# Mutating a minibinder against a bacterial PEP-CTERM protein

The target is a bacterial PEP-CTERM protein-sorting domain-containing protein.

Target sequence: MRKKMKMKLMTGVATLAMALVAPMAFGQILNGSFEAGTGADADSWTRFGNAFREANTPNGSFARTGTHSMKQFGNFSGGFNVTGAFQNFAISTGETVSASVWAQTLAADRMSGDNSALLKLVYFDANNVEVTSAESNRIDATTTPDTYIELTASLGPAASNVAYGQLLLLHLQPAVAGGSVFFDDVSLDVEAVPEPATMAVLGLAAAAALRKRRQK

Starting minibinder: SVEARIAAVRDYLRATLRQYSDPGSEFGQDAARLLAMLEAGDPDLLDAMEAVIEKHRDDPDALTGGEHLAAHRANYLRVLEARRRQQQQQ

The predicted pose of the binder on its target:
Amino acid sequence: MRKKMKMKLMTGVATLAMALVAPMAFGQILNGSFEAGTGADADSWTRFGNAFREANTPNGSFARTGTHSMKQFGNFSGGFNVTGAFQNFAISTGETVSASVWAQTLAADRMSGDNSALLKLVYFDANNVEVTSAESNRIDATTTPDTYIELTASLGPAASNVAYGQLLLLHLQPAVAGGSVFFDDVSLDVEAVPEPATMAVLGLAAAAALRKRRQK
Amino acid sequence: SVEARIAAVRDYLRATLRQYSDPGSEFGQDAARLLAMLEAGDPDLLDAMEAVIEKHRDDPDALTGGEHLAAHRANYLRVLEARRRQQQQQ
Repeated sequence: MRKKMKMKLMTGVATLAMALVAPMAFGQILNGSFEAGTGADADSWTRFGNAFREANTPNGSFARTGTHSMKQFGNFSGGFNVTGAFQNFAISTGETVSASVWAQTLAADRMSGDNSALLKLVYFDANNVEVTSAESNRIDATTTPDTYIELTASLGPAASNVAYGQLLLLHLQPAVAGGSVFFDDVSLDVEAVPEPATMAVLGLAAAAALRKRRQK
Repeated sequence: SVEARIAAVRDYLRATLRQYSDPGSEFGQDAARLLAMLEAGDPDLLDAMEAVIEKHRDDPDALTGGEHLAAHRANYLRVLEARRRQQQQQ
């Protein structure tokens, strides 16, 4: 049962957006620096597991910028478990997305064993079913501690059945190893696919034809 | 093993209590006291963690720290429950 729940939780991270019907901000993600919020709650982010908007303390300046970051760690269930936070973003047919986040593991609280953390992008259809996804490079126990590294991911042009996208920050604990990840400075860029000059001319001609039809 | 899980949970709790230990705040002083209890193997540690969580529940400057303690306490109880079940099956 726990393996089934963990596999469904991994799929359920993508499906969790269906159950929570979160409002979308126009354009981009919000609060990527985690500075806005109350206690462990970061404004505009939906958390699950042991995910915390983390303040710097007198014992450490954990944030890459400002005074807050997003800390995540596992639940020590003995089986595979996932902690995370996510935002939905608007995306239209044909647009692409790229995203990045900075992540570190502290020497004093180092990710160990087979633990890892990553950024994930997902396209969802109107029924909140995953259409496609991409994962970034990972931070893990081999990563130099006390040093922020950049995690990046991208998705190609959204198919016509894509209704929205989701950006997730995830911590994976496959077993019992400890240690946390700190995320900071999330960015997301949604852009139209650049058109060759020929395709741009065809697009303008098609738009003009559609405007004529609407005027009739 | 369950004993390895308990050791890992304790090591991680130690790291968090060091992160929050601070003579300059009441929550930081409570974190330092919990750290001393952890190092001493004090059997009342989990009850003391709950008391610290409850003491600071309305303190806006301790909200994140309190949530951390609650998560660590839940992790620790989970692994202790697993050990108890294993011992009952022997």

Every structure and outcome here comes from computation, and no binding has been measured.

## 1. Positions 12 and 75

What happens when the starting binder, our first template, takes Y to F at position 12 and N to E at position 75?

Result: The predicted effect is neutral, and the template stays. In helix 1, F12 keeps the tyrosine's packing against target F73, F76, D109 and S180, but not G179. In helix 4, E75 trades a hydrogen bond to the backbone of target G74 for one to target N50. The mutations may each be harmless, or they may offset one another.

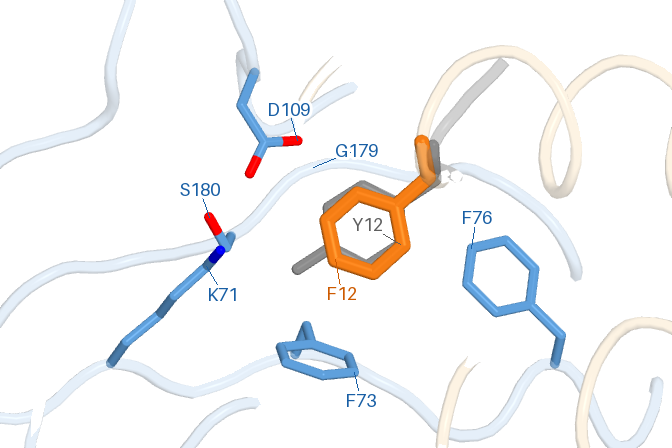
Y to F at position 12, with the old side chain gray, the new one orange and target residues, including F73, F76 and D109, blue. Here and below, any dashes link polar atoms that lie close in one sampled model; a bond that most other predictions lack is treated as absent in the text.

## 2. Position 86

Does Q to E at position 86, late in helix 4, matter?

Result: The modelled interaction is essentially unchanged, so the template is kept. Neither side chain makes a lasting contact with the target, which probably leaves the added charge little to act on.

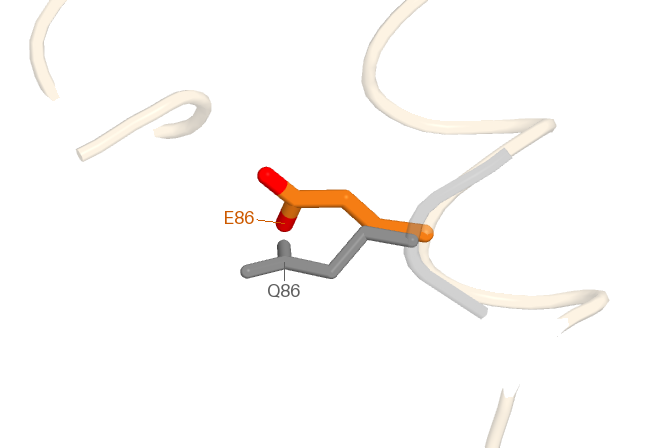
Q to E at position 86, with no target residue near enough to draw.

## 3. Positions 8 and 22

How does the binder respond to A to G at position 8 together with D to S at position 22?

Result: The pair is predicted to destabilize the complex and is dropped. Binder A8 rests against target F76, and D22, in the loop after helix 1, against target P58. Their smaller replacements only graze these partners. Glycine also tends to loosen helices, although either mutation could be responsible.

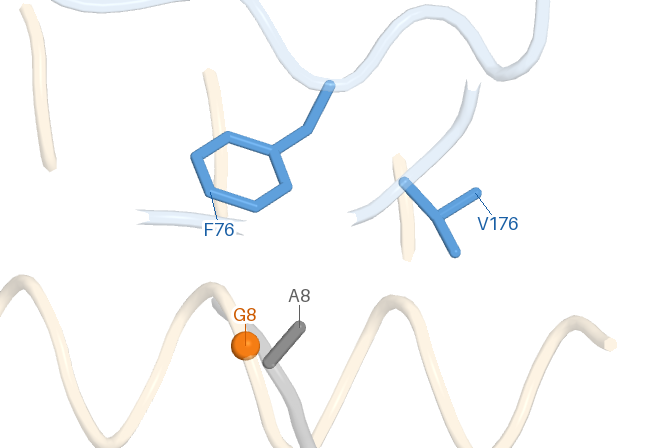
A to G at position 8, with target F76 and V176.

## 4. Position 68

What follows from H to Q at position 68 in helix 4?

Result: The modelled interaction gets stronger, and this candidate becomes the template. Like histidine, glutamine lies against target F52 and K71 and hydrogen-bonds to E54 and K71. The new contacts appear elsewhere: binder Y12 bonds to target S180, binder T16 bonds to target K71, and binder T64 meets target A40. The flexible amide may satisfy the same charged partners while letting both helices settle better.

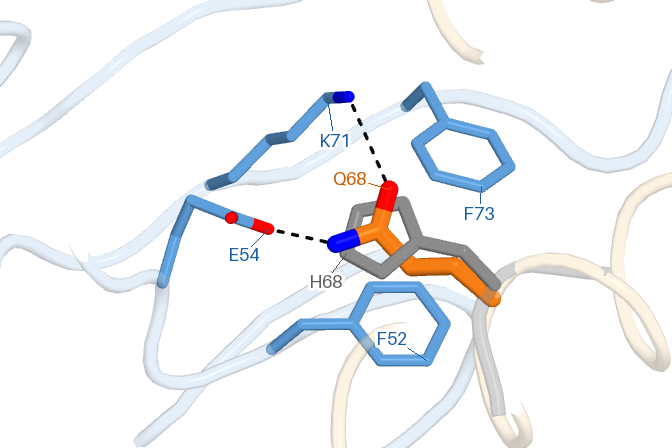
H to Q at position 68, with target F52, E54, K71 and F73.

## 5. Positions 18 and 71

What comes of combining R to M at position 18 with A to I at position 71?

Result: There is a large predicted loss, and neither mutation is kept. Binder position 18 still bonds to target N59 through the backbone. I71 touches target F52 as well as F73, yet the contacts just gained by binder Y12, T16 and T64 disappear. A branched side chain may hold helix 4 too far out, but the pairing leaves the cause uncertain.

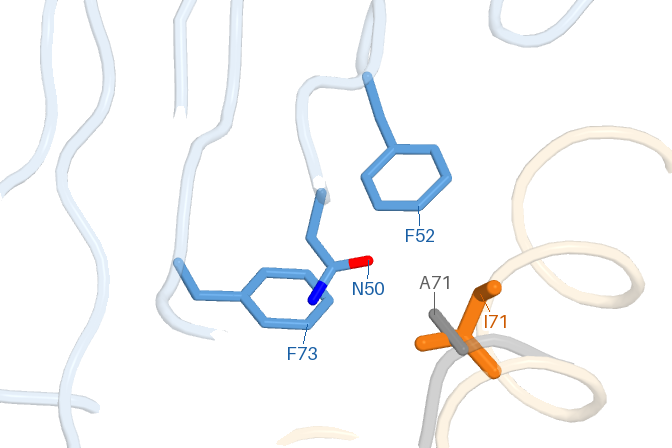
A to I at position 71, with target N50, F52 and F73.

## 6. Position 21

What does S to K at position 21 do in the binder's loop?

Result: The prediction hardly moves, and the template stands. The hydrogen bond to target N59 uses the binder's backbone, which lysine supplies just as serine does. The bond from binder T16 to target K71 goes missing, so it does not seem essential on its own.

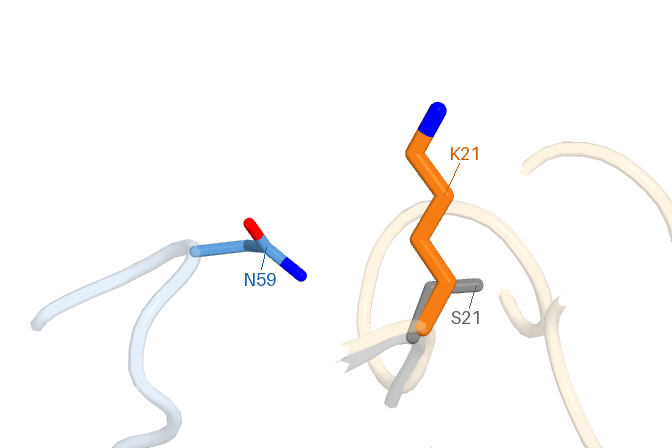
S to K at position 21, with target N59.

## 7. Position 68

How does Q to S at position 68 fare?

Result: The predicted effect is negative, so Q68 remains. Serine still touches target F52 but loses the hydrogen bonds to E54 and K71, probably because it lacks the reach of glutamine or histidine. The binder's T16 bond is also lost, and its E67 now sits near the like charge of target D41.

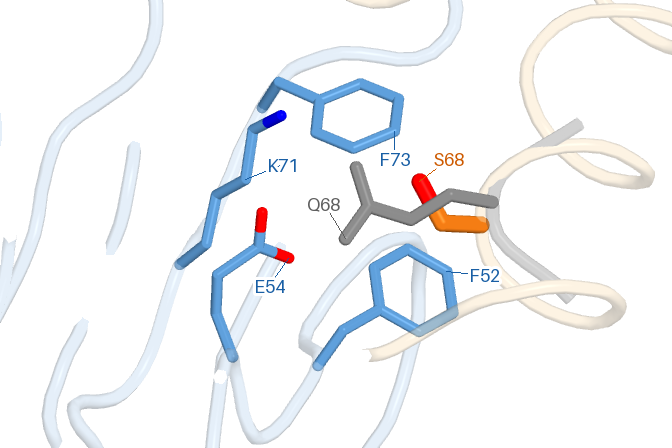
Q to S at position 68, with target F52, E54, K71 and F73.

## 8. Positions 5 and 19

What is the effect of R to M at position 5 plus Q to E at position 19, both in helix 1?

Result: Together they are predicted to stabilize the complex, and both enter the template. M5 gives up arginine's hydrogen bonds to the backbone of target F76 and S77, retaining contact with V176. Where Q19 hydrogen-bonds to target E54 and K71, E19 forms a salt bridge with K71 and lies near the like-charged E54. Its packing on target F62 and backbone bonds to T57 and N59 persist, and binder Y12 gains a bond to the backbone of target G179. The salt bridge is a plausible benefit, but neither mutation is tested alone.

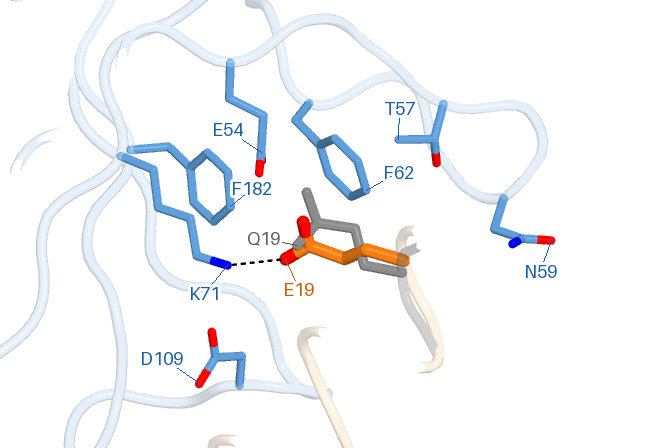
Q to E at position 19, with target residues including E54, F62 and K71.

## 9. Positions 12 and 18

Where do Y to W at position 12 and R to H at position 18 take the design?

Result: The modelled interaction gets weaker, and the template is retained. W12 stays against target F73 and F76 and hydrogen-bonds to D109 and S180, but no longer to G179. H18 adds packing on target N59, while binder E19 loses its backbone bond to that residue. The bulky indole may shift helix 1, though histidine could also be the cause.

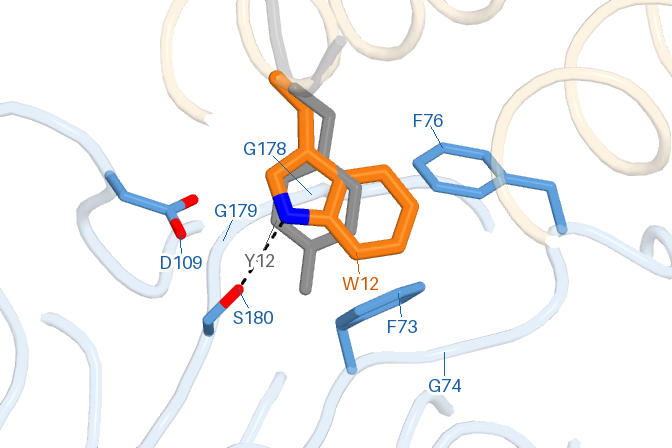
Y to W at position 12, with target residues including F73, F76, D109 and S180.

## 10. Position 64

What happens with T to F at position 64 in helix 4?

Result: This mutation is predicted to destabilize the complex greatly and is discarded. Threonine hydrogen-bonds to the backbone of target G39, A40 and R53. Phenylalanine lies against G39, A40, E54 and A55 but has no hydroxyl, so it probably covers polar groups without satisfying them. Binder Y12, A15 and T16 lose contacts too.

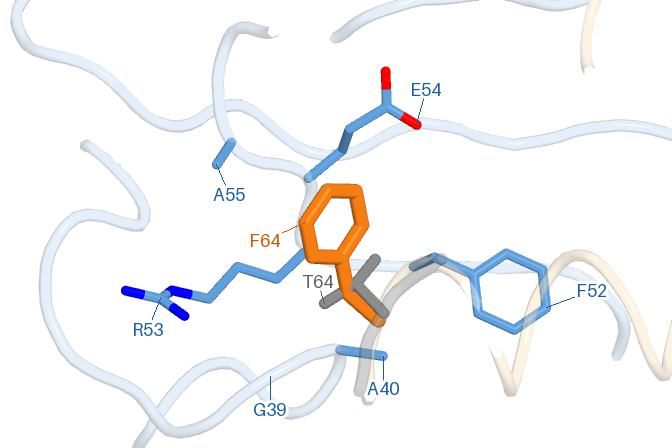
T to F at position 64, with target residues including G39, A40 and R53.

## 11. Position 64

And what about T to L at position 64?

Result: The predicted effect is strongly negative, so T64 stays. Leucine spreads over the same patch as phenylalanine and also touches target F52, but likewise forfeits the backbone hydrogen bonds. Binder L63 loses contact with target G39. Both candidates suggest that hydrophobic bulk cannot replace a small hydrogen-bonding group here.

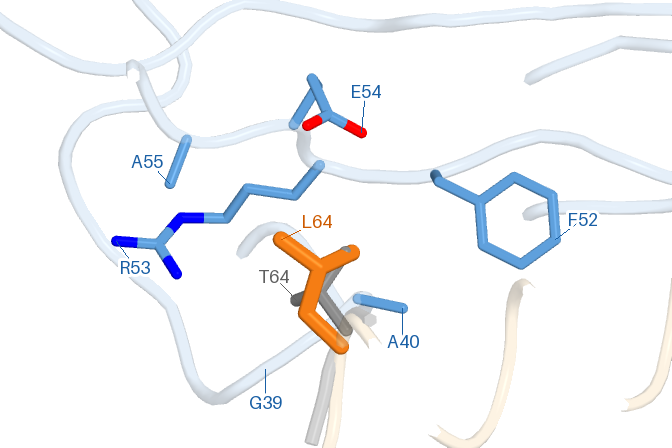
T to L at position 64, with target residues including G39, A40, F52 and R53.

## 12. Position 9

How does the complex take V to Y at position 9 in helix 1?

Result: The modelled interaction gets much weaker, and valine is kept. Both side chains touch target F76, but with tyrosine present, binder A8 loses that ring. The bonds from binder Y12 to target G179 and binder T16 to target K71 also go. The larger side chain may be nudging the helix out of place.

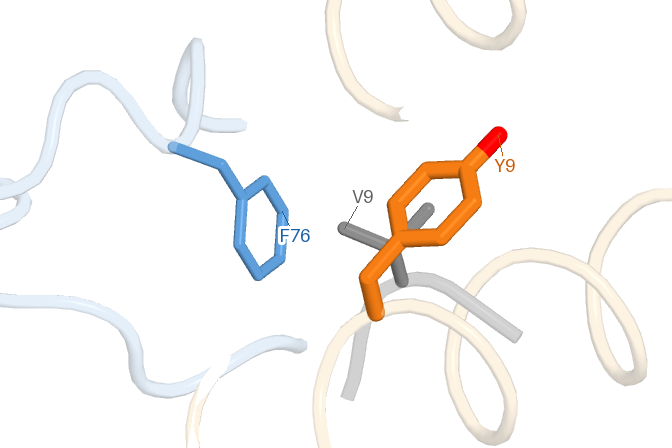
V to Y at position 9, with target F76.

## 13. Position 68

What does Q to S at position 68 do now that the template carries M5 and E19?

Result: The predicted loss is large this time, and Q68 again stays. Serine keeps only its contact with target F52, leaving E54 and K71 without this hydrogen-bonding partner. Binder Y20 also shifts from target T57 to E54. Seeing a loss in both templates supports the idea that this position needs a longer polar side chain.

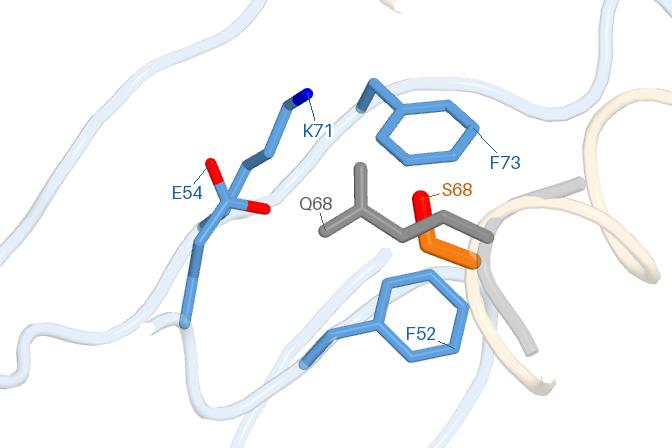
Q to S at position 68, with target F52, E54, K71 and F73.

## 14. Position 22

What results from D to F at position 22 in the loop?

Result: The predicted effect is sharply negative, and the mutation is set aside. Aspartate only brushes target P58 in this template, whereas phenylalanine rests on both T57 and P58. Farther away, binder Y12 and T16 each lose a hydrogen bond, and binder R78 loses contact with target S77. The ring may alter how the binder sits, but its own contacts do not explain the loss.

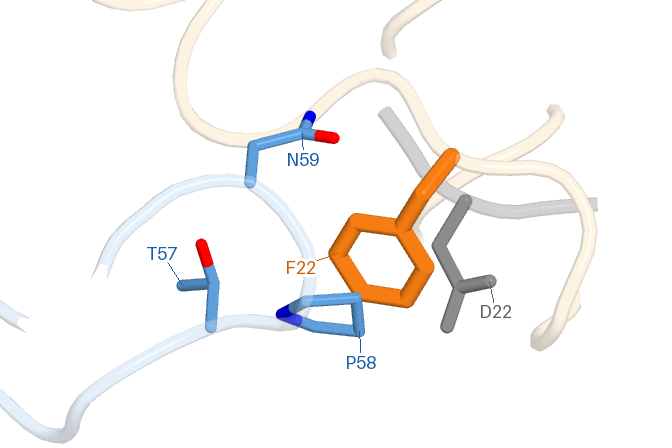
D to F at position 22, with target T57, P58 and N59.

## 15. Position 12

How does Y to N at position 12 turn out?

Result: It gives a predicted gain and joins the template. Asparagine keeps the packing against target F73 and F76 and the hydrogen bond to S180, gives up G179, and adds a bond to D109. W12 bonds to D109 and S180 too, in a candidate predicted to be weaker, so these bonds alone may not be the explanation. Making them with a compact side chain may be what helps.

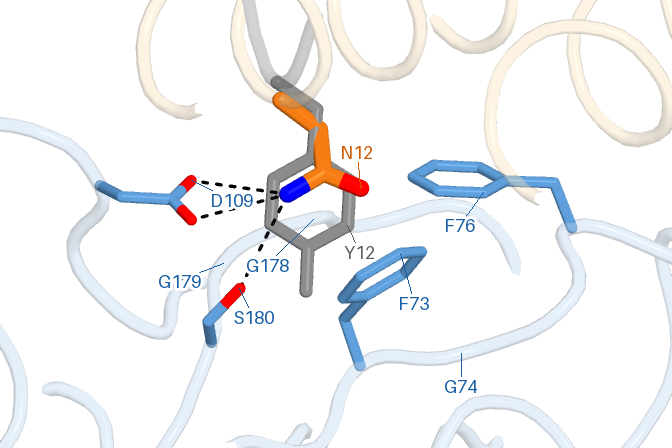
Y to N at position 12, with target residues including F73, F76, D109 and S180.

## 16. Position 72

What does H to N at position 72 in helix 4 change?

Result: There is no clear predicted gain or loss, so H72 remains. Histidine lies against target F73, which asparagine scarcely reaches. Binder N12 also loses its bonds to target D109 and S180. The contacts do not explain why this costs so little, which is reason not to overrate those bonds.

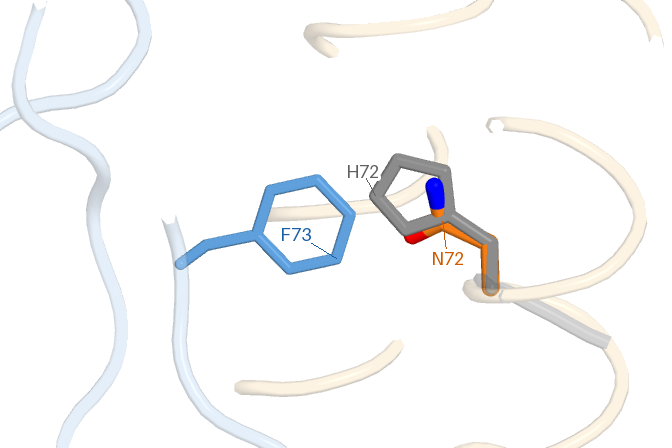
H to N at position 72, with target F73.

## 17. Position 5

Does M to Q at position 5 make a difference?

Result: The modelled interaction holds steady, as does the template. Glutamine touches target V176 just as methionine does, suggesting that this contact does not require a hydrophobic side chain.

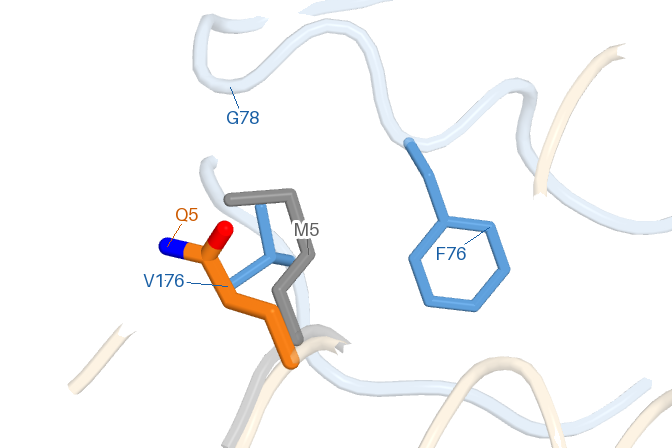
M to Q at position 5, with target F76, G78 and V176.

## 18. Positions 5 and 19

What do M to W at position 5 and E to N at position 19 do together?

Result: The predicted effect is about even, and neither is adopted. Beyond target V176, W5 reaches F76, S77 and G78 and bonds to the F76 backbone. N19 keeps its backbone bonds and its contact with target F62, but loses both the salt bridge to K71 and the like-charge pairing with E54. These changes may cancel, or each may matter little.

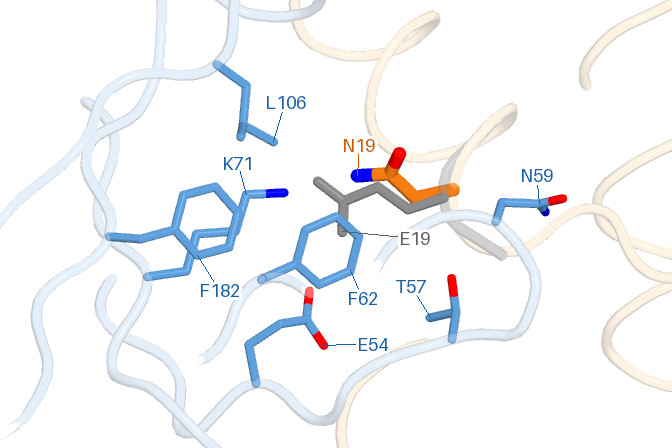
E to N at position 19, with target residues including E54, F62 and K71.

## What the predictions favor

The best design is candidate 15, which carries M5, N12, E19 and Q68. It shows a large predicted gain over the start, and its interface is modelled with confidence.

Final sequence: SVEAMIAAVRDNLRATLREYSDPGSEFGQDAARLLAMLEAGDPDLLDAMEAVIEKHRDDPDALTGGEQLAAHRANYLRVLEARRRQQQQQ

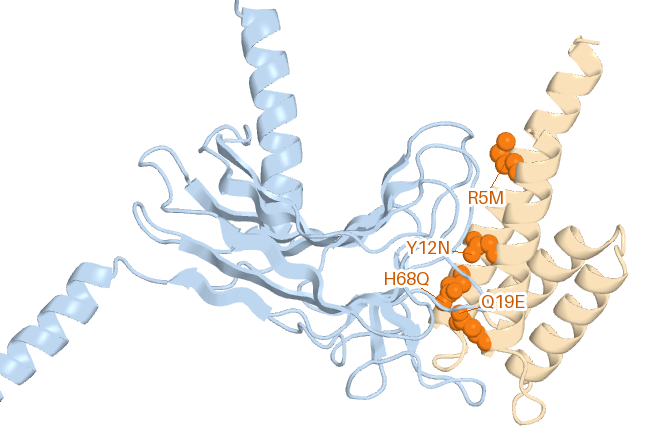
The final complex, with the target pale blue, the binder pale orange and the side chains that differ from the start as orange spheres.

In helix 4, the predictions favor a small hydrogen-bonding residue, threonine, at position 64 for the backbone of target G39, A40 and R53. At position 68 they favor glutamine, long and polar enough to reach target E54 and K71. Binder E67 pairs with target R47, and A71 and N75 sit against the target's phenylalanines, though these roles are not tested singly.

In helix 1, they favor modest side chains around target F73 and F76: alanine at 8, valine at 9 and asparagine at 12, which also reaches target D109 and S180. Glutamate at 19 complements target K71, although its own contribution is unresolved. Positions 18, 19 and 21 hold target N59 through their backbones, and positions 5, 21, 72 and 86 appear to tolerate some change.

The predictions argue against large hydrophobic residues at 64, serine at 68, tyrosine at 9 and phenylalanine at 22. Glycine at 8, tryptophan at 12 and isoleucine at 71 are suspect, but appear only alongside other mutations. Overall, they favor well-placed polar groups and compact packing over added bulk.